# Mutating a nanobody against an antitoxin protein

The target is the antitoxin Xre/MbcA/ParS-like toxin-binding domain-containing protein from unclassified Sphingopyxis.

Target sequence: MMETSSEAQSRVLSEAVARVAALWSIGDDMLGEILGIAGNRAADLRNGTFRLARPDPAFRAGQYLVRLFQELAVLIGDDRSVMAWLQTENMDLGGRPIDLVRTEGGSRELLSYVETRRHRPDSGGAK

Starting nanobody, numbered sequentially: EVKLVESGGGLVQPGGSLRLSCAASGFISSSYMGAWYRQTPGKQRDLVADILPNGNTRYGDSVKGRFTISRDNTKNTVYLQMNSLKPEDTAVYYCTAIFLDRSDPFRFYKSWGQGTQVTVSS

A model of the two together, with the target as the first chain:
């Protein structure tokens, strides 16, 4: 039985979201806030019994989270430094980045901030 | 500028304990990742333990269960409690701190202490 392209996208995204949550020590309740789903559904996502799928808004929220992880890995590097950065008051954002990822809107704002910073000529010279 | 001062090293018999301290001074923030590394002659520095601003800890495999890293943010000090010491723990122990640049929160800088010798000898 072959997996469709849509089913593959749902599986790959869901596995990536679960991995990011583990790496960033995000619990079920917080993951639920990030994705706009109940905490018990976030727990099901982690154990593989629930998958994010279109057209659920949680699918897009998961895409933002994974994209944010990818961008921070390039800009900052190792996972430990990314975790420290997420937990630190950021004057440009007026708060801790980890608090922004609690909503889809905050994750989108944070992703825009990180992407803008990565593309500034003076900040990317060594990459 | 930030300075790190290690203390607490010394000579101890196998099975003994030592407590290392790493005091940070200068531009001080509770938002730094503290770490201890160790180095034997001719080898690279190896991670012993680190601790995030929120208190989350990580340990090297060879010290897990025997060493405990902790921090006191009111004193800007990171500690390494070393129990059940073995001869293979003999090394120079370096503390480090990773800070965010105040003018660019995507830039880090890393400070190292001068090192403190720990010798475990029967």
């Amino acid at each position: 039985m072959m997996e469709t392209s849509s089913e593959a996208q749902s599986r790959v995204l869901s596995e990536a979201v679960a991995r990011v949550a583990a790496l960033w020590s995000i619990g079920d309740d917080m993951l639920g806030e990030i994705l706009g789903i109940a905490g018990n559904r976030a727990a099901d996502l982690r154990n593989g019994t629930f998958r994010l799928a279109r057209p659920d808004p949680a699918f897009r929220a998961g895409q933002y989270l994974v994209r944010l992880f990818q961008e921070l890995a390039v800009l900052i590097g190792d996972d430990r430094s990314v975790m420290a950065w997420l937990q630190t008051e950021n004057m440009d954002l007026g708060g801790r980045p980890i608090d922004l990822v609690r909503t889809e809107g905050g994750s989108r704002e944070l992703l825009s901030y990180v992407e803008t910073r990565r593309h500034r000529p003076d900040s990317g010279g060594a990459k | 500028e930030v300075k790190l001062v290690e203390s607490g090293g010394g000579l101890v018999q196998p099975g003994g304990s030592l407590r290392l301290s790493c005091a940070a001074s200068g531009f001080i923030s509770s938002s730094y990742m503290g770490a201890w590394y160790r180095q034997t002659p001719g080898k690279q520095r190896d991670l012993v333990a680190d601790i995030l601003p929120n208190g989350n800890t990580r340990y090297g495999d060879s010290v897990k269960g025997r060493f405990t890293i902790s921090r006191d943010n009111t004193k800007n000090t990171v500690y390494l409690q070393m129990n059940s010491l073995k001869p293979e723990d003999t090394a120079v122990y370096y503390c480090t701190a990773i800070f965010l640049d105040r003018s660019d929160p995507f830039r880090f800088y890393k400070s190292w202490g001068q090192g403190t010798q720990v010798t475990v000898s029967s």

All structures and changes in binding here come from computation, not experiment.

## Mutant 1: D to S at position 50, P to A at 105

Q: What do smaller residues in CDR2 and CDR3 do?

A: They are predicted to be very damaging. In the parent, D50 forms a salt bridge with target R80, while P105 meets target N90 and makes a backbone hydrogen bond to target W85. The mutant cannot be placed reliably, perhaps because serine loses the charge pairing.

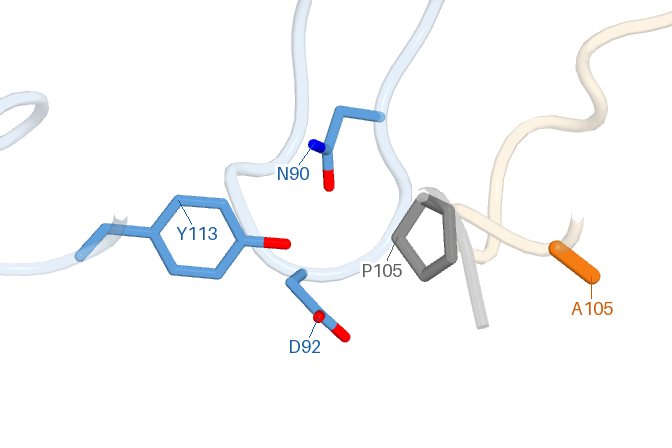
P to A at position 105, overlaid on the parent's pose, with the old side chain gray, the new orange, and target N90, D92 and Y113 blue. In every panel, a dashed line is a polar contact in that particular model; only those that persist from model to model count as bonds in the text.

## Mutant 2: D to S at position 50, R to L at 107, F to Y at 108

Q: How does S50 fare alongside different CDR3 mutations?

A: Severe damage is predicted, with no dependable binding mode. The parent's R107 has no stable contact, and its F108 lies against target I76 and W85. Losing the binder's D50 is the suspect shared with mutant 1.

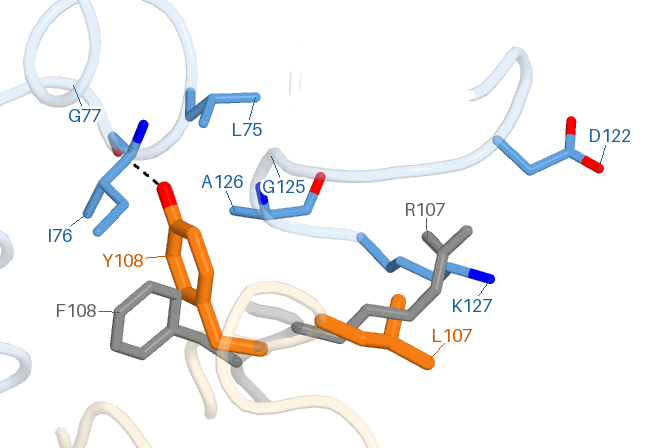
R to L at position 107 and F to Y at 108, with target I76, D122 and K127.

## Mutant 3: P to W at position 53, N to Q at 54, N to I at 56

Q: What follows from reshaping CDR2?

A: The trio is predicted to be highly damaging. The parent's P53 touches target A84, and its N54 and N56 hydrogen-bond to target Q87 and R80 respectively. No convincing complex emerges; tryptophan may crowd the loop, and isoleucine's side chain cannot hydrogen-bond.

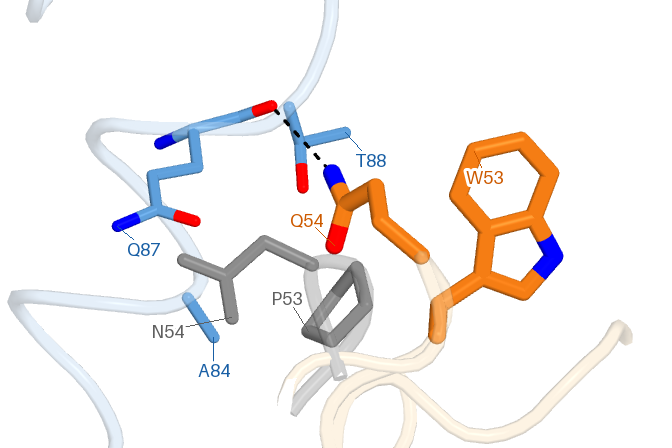
P to W at position 53 and N to Q at 54, with target A84, Q87 and T88.

## Mutant 4: M to D at position 33, D to E at 104

Q: What about a new acid in CDR1 and a longer one in CDR3?

A: The prediction is heavy damage and an uncertain placement. The parent's M33 rests on target R80, and its D104 pairs with target R117. Aspartate may be too short and polar to replace methionine, even beside an arginine.

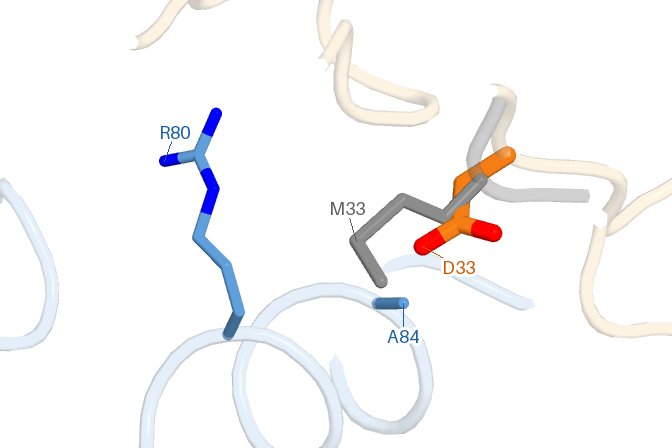
M to D at position 33, overlaid on the parent's pose, with target R80 and A84.

## Mutant 5: N to D at position 54, F to L at 108

Q: How do an acid in CDR2 and a leucine in CDR3 fare?

A: Together they are predicted to be advantageous, and this mutant becomes the parent. The binder's D54, shaped much like asparagine, keeps the hydrogen bonds to target Q87. Its L108 meets target S81, whereas phenylalanine met I76 and W85. These contacts do not clearly explain the gain.

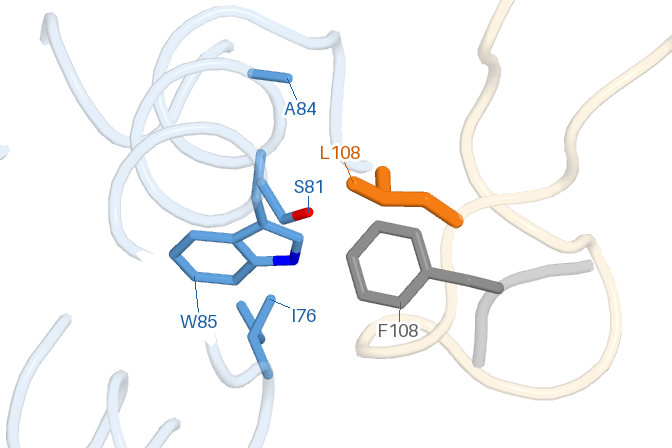
F to L at position 108, with target I76, S81 and W85.

## Mutant 6: S to E at position 29, D to G at 50

Q: What if CDR1 gains an acid while CDR2 gives one up?

A: This is predicted to be very damaging, leaving no trustworthy complex. The parent's S29 grazes target E89, which glutamate might repel. Glycine also removes the salt bridge to target R80, as serine did.

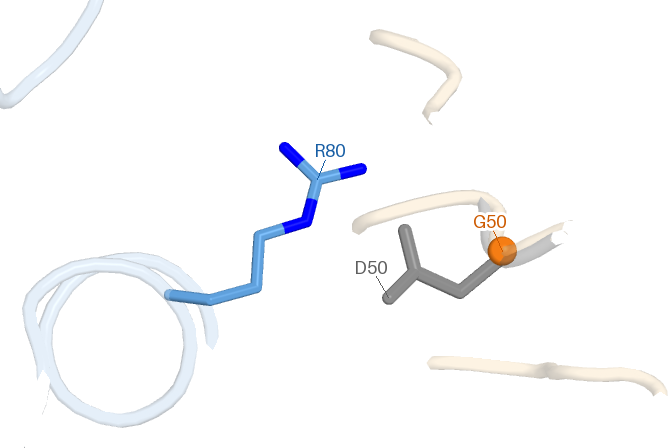
D to G at position 50, overlaid on the parent's pose, with target R80.

## Mutant 7: I to V at position 51, R to K at 58, L to T at 108

Q: What comes of conservative CDR2 swaps plus a threonine in CDR3?

A: A strongly damaging effect is predicted. The binder's V51 and K58 draw back from target R80, and its T108 only brushes target S81. Its N56 loses a backbone hydrogen bond to R80. This loosening may outweigh a new hydrogen bond from binder S31 to target T88.

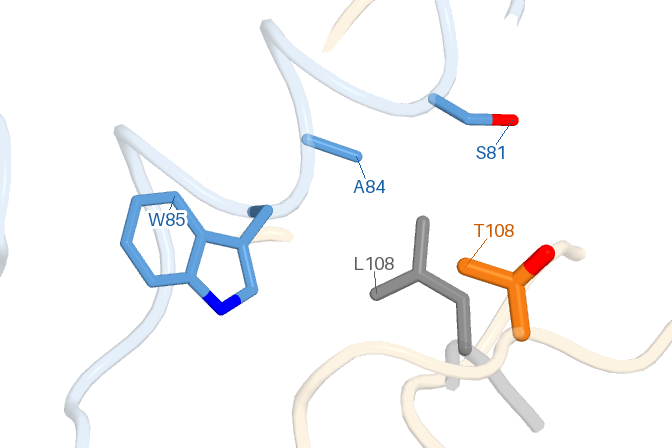
L to T at position 108, with target S81, A84 and W85.

## Mutant 8: S to H at position 31, N to W at 56, R to W at 58

Q: How do aromatic rings in CDR1 and CDR2 behave?

A: They are predicted to be severely damaging, with no reliable placement. The parent's S31 skims target Q87 and T88, while its N56 and R58 both meet target R80. Two tryptophans may crowd that arginine while sacrificing asparagine's hydrogen bonding.

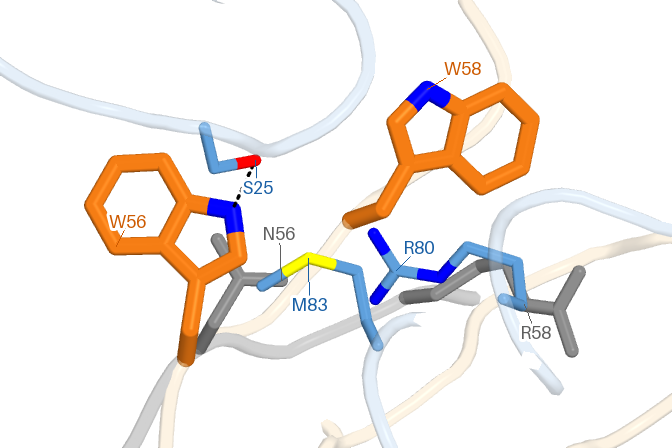
N to W at position 56 and R to W at 58, with target S25, R80 and M83.

## Mutant 9: R to S at position 58, L to P at 100, F to M at 106

Q: What if CDR2 sheds a charge and CDR3 swaps nonpolar residues?

A: The combination is predicted to be advantageous and becomes the parent. The binder's S58 removes a positive charge beside target R80, plausibly easing repulsion. Its P100 keeps target T88 but leaves W85 and N90, while its P105 gains target N90 and D92. Its M106 covers target L75, I76, W85, V114 and R117, giving up only Y113. No single mutation can be credited.

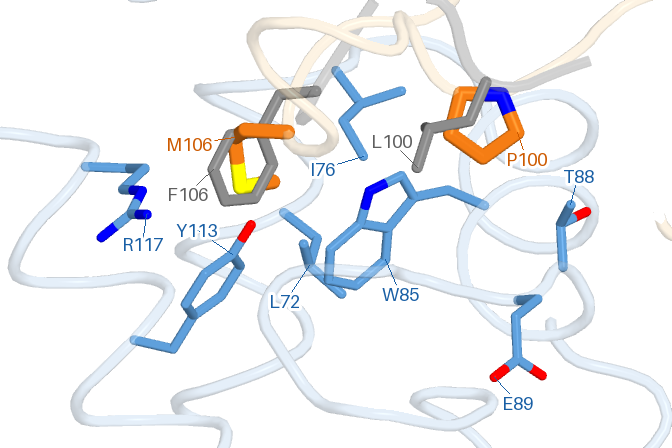
L to P at position 100 and F to M at 106, with target I76, W85, T88 and R117.

## Mutant 10: M to A at position 33, S to E at 58, D to N at 104

Q: What happens with one mutation in each CDR?

A: The set is predicted to be very damaging. Yet contacts appear: binder E58 forms a salt bridge with target R80, binder N104 hydrogen-bonds to the backbone of target D122, and binder M106 reaches target Y113. The cost may lie with the binder's A33, which loses target R80 and scarcely reaches A84.

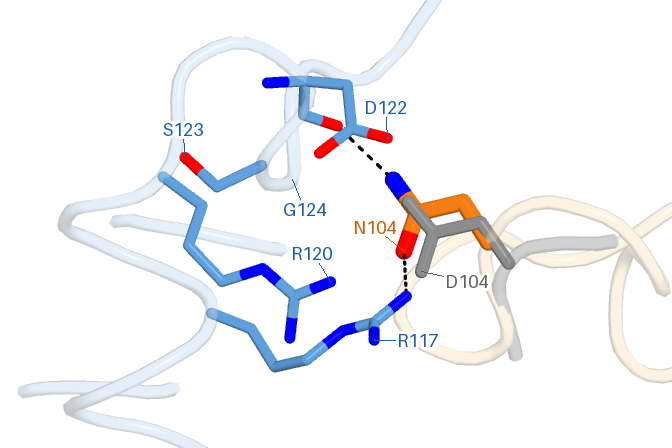
D to N at position 104, with target R117, R120 and D122.

## Mutant 11: M to A at position 33, D to N at 104, M to F at 106

Q: How do the binder's A33 and N104 fare with phenylalanine back in CDR3?

A: Heavy damage is again predicted. The binder's A33 gives up methionine's packing, and its N104 loses a faint touch on target R120. Its F106 trades target I76 for Y113, and its P105 leaves target N90 and D92.

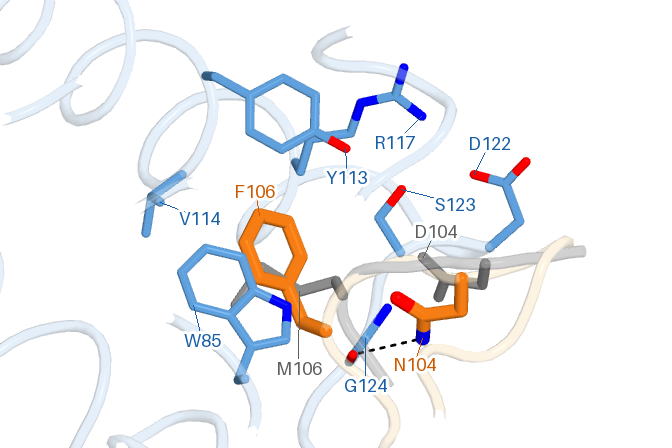
D to N at position 104 and M to F at 106, with target W85, Y113 and D122.

## Mutant 12: D to N at position 104, M to F at 106

Q: And the same CDR3 pair with binder M33 retained?

A: It is predicted to be damaging, though less so. The binder's F106 adds target L72 and Y113, but its P105 leaves target N90 and D92, and its L108 leaves target W85. Only position 33 differs from mutant 11, suggesting that methionine's packing matters.

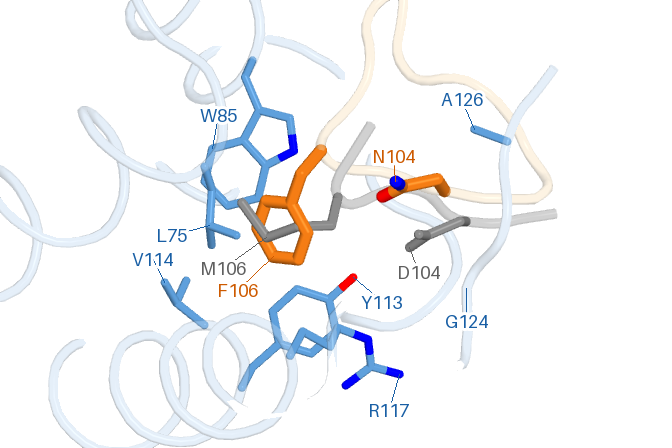
D to N at position 104 and M to F at 106, with target L75, W85 and Y113.

## Mutant 13: M to A at position 33, M to F at 106

Q: What if binder D104 is retained instead?

A: The result is predicted to be highly damaging. The binder's A33 again hardly reaches target A84, and its F106 exchanges target I76 for Y113. Its N56 loses the backbone hydrogen bond to target R80, and its P105 leaves target N90.

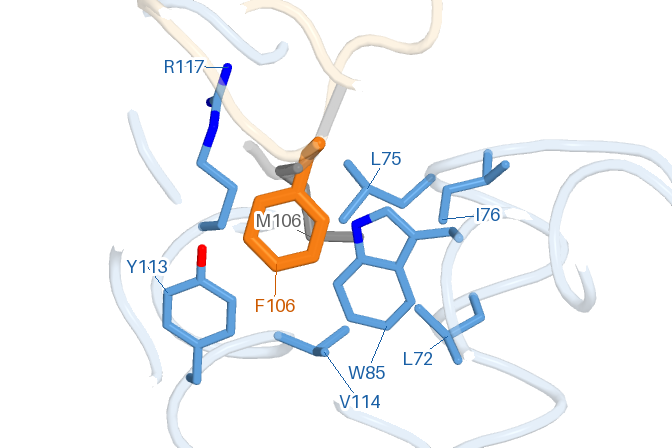
M to F at position 106, with target I76, W85 and Y113.

## Mutant 14: L to M at position 52, P to H at 53, D to L at 54

Q: How does CDR2 respond to three adjacent mutations?

A: Severe damage is predicted, and no credible complex forms. The parent's L52 sits against target R80, M83 and A84, while its P53 and D54 engage target Q87. Leucine cannot supply aspartate's side-chain hydrogen bonding, one possible cause.

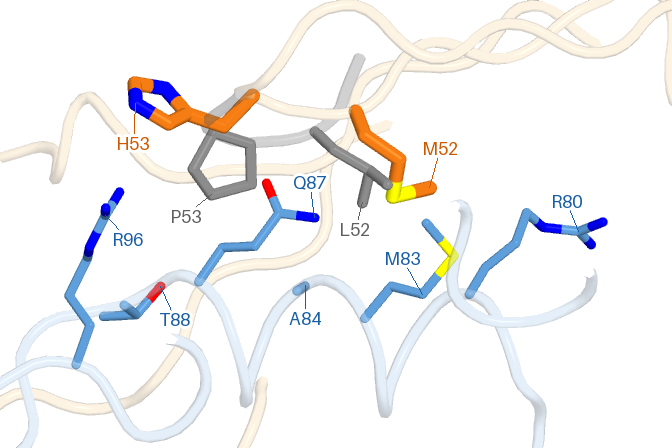
L to M at position 52 and P to H at 53, with target M83, A84 and Q87.

## Mutant 15: S to N at position 31, M to F at 106

Q: What does a CDR1 amide do alongside the CDR3 ring?

A: The pair is predicted to be damaging. The binder's N31 grazes target T88 as serine did. Its F106 adds target Y113, but its L108 loses target W85, so the rigid ring may unsettle neighbouring packing.

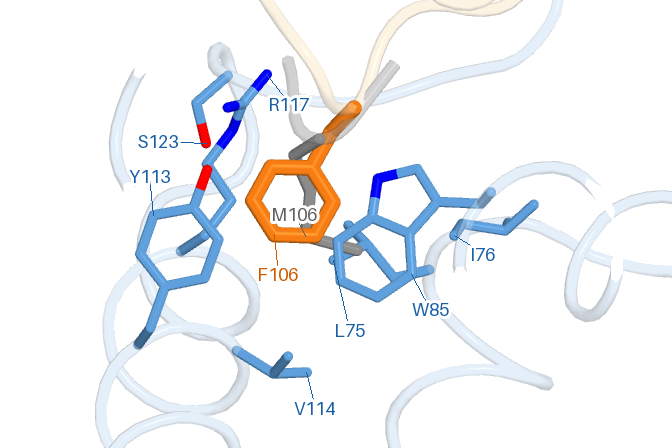
M to F at position 106, with target W85, Y113 and V114.

## Mutant 16: S to T at position 30, S to G at 31, R to H at 107

Q: What do these CDR1 and CDR3 mutations change?

A: They are predicted to be tolerated, with binding about level, so the parent stays. Binder position 30 still lacks a stable contact, and 31 still skims target T88. The binder's H107 settles on target G124, where arginine brushed G124, G125 and K127. These positions appear peripheral.

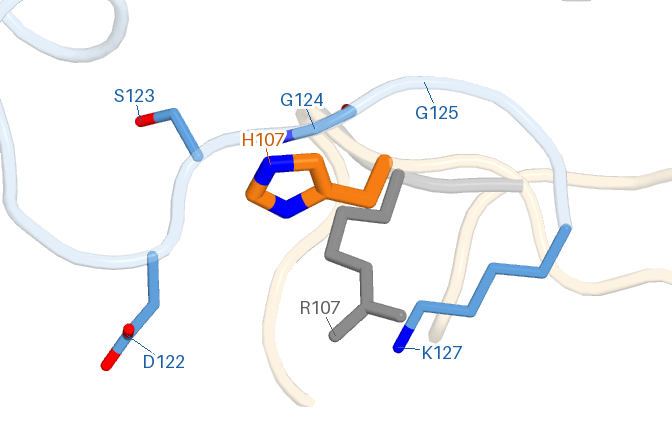
R to H at position 107, with target G124, G125 and K127.

## What this target wants

The best design is mutant 9, carrying N to D at position 54, R to S at 58, L to P at 100, F to M at 106 and F to L at 108. It is predicted to bind far better than the start, with moderate confidence in the modelled interface.

Final sequence: EVKLVESGGGLVQPGGSLRLSCAASGFISSSYMGAWYRQTPGKQRDLVADILPDGNTSYGDSVKGRFTISRDNTKNTVYLQMNSLKPEDTAVYYCTAIFPDRSDPMRLYKSWGQGTQVTVSS

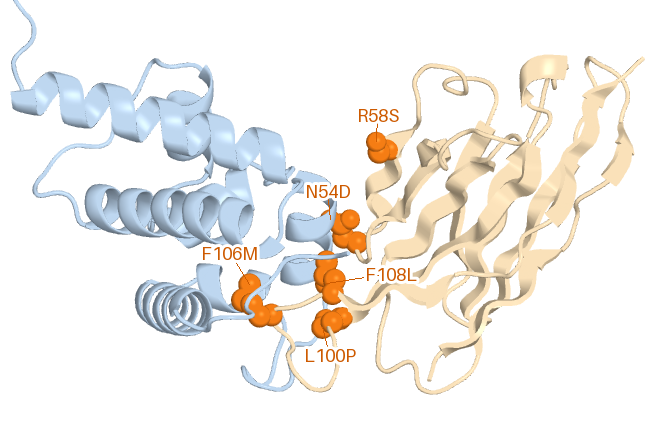
The final complex, with the target pale blue, the binder pale orange and the mutated side chains as orange spheres.

Around target R80, the predictions favor a binder with an acid at 50, a long nonpolar side chain at 33, leucine at 52, a hydrogen-bonding asparagine at 56 and a small neutral residue at 58. Target Q87 appears to suit a compact polar partner at binder position 54, beside proline at 53.

In CDR3, they favor flexible methionine at 106 against target L75, I76, W85 and V114, supported by prolines at 100 and 105 and leucine at 108. They disfavor removing the binder's D50, shortening its M33 or putting bulky rings into CDR2. Because the mutations come in groups, most of these preferences remain inferences, and added contacts alone do not ensure better predicted binding.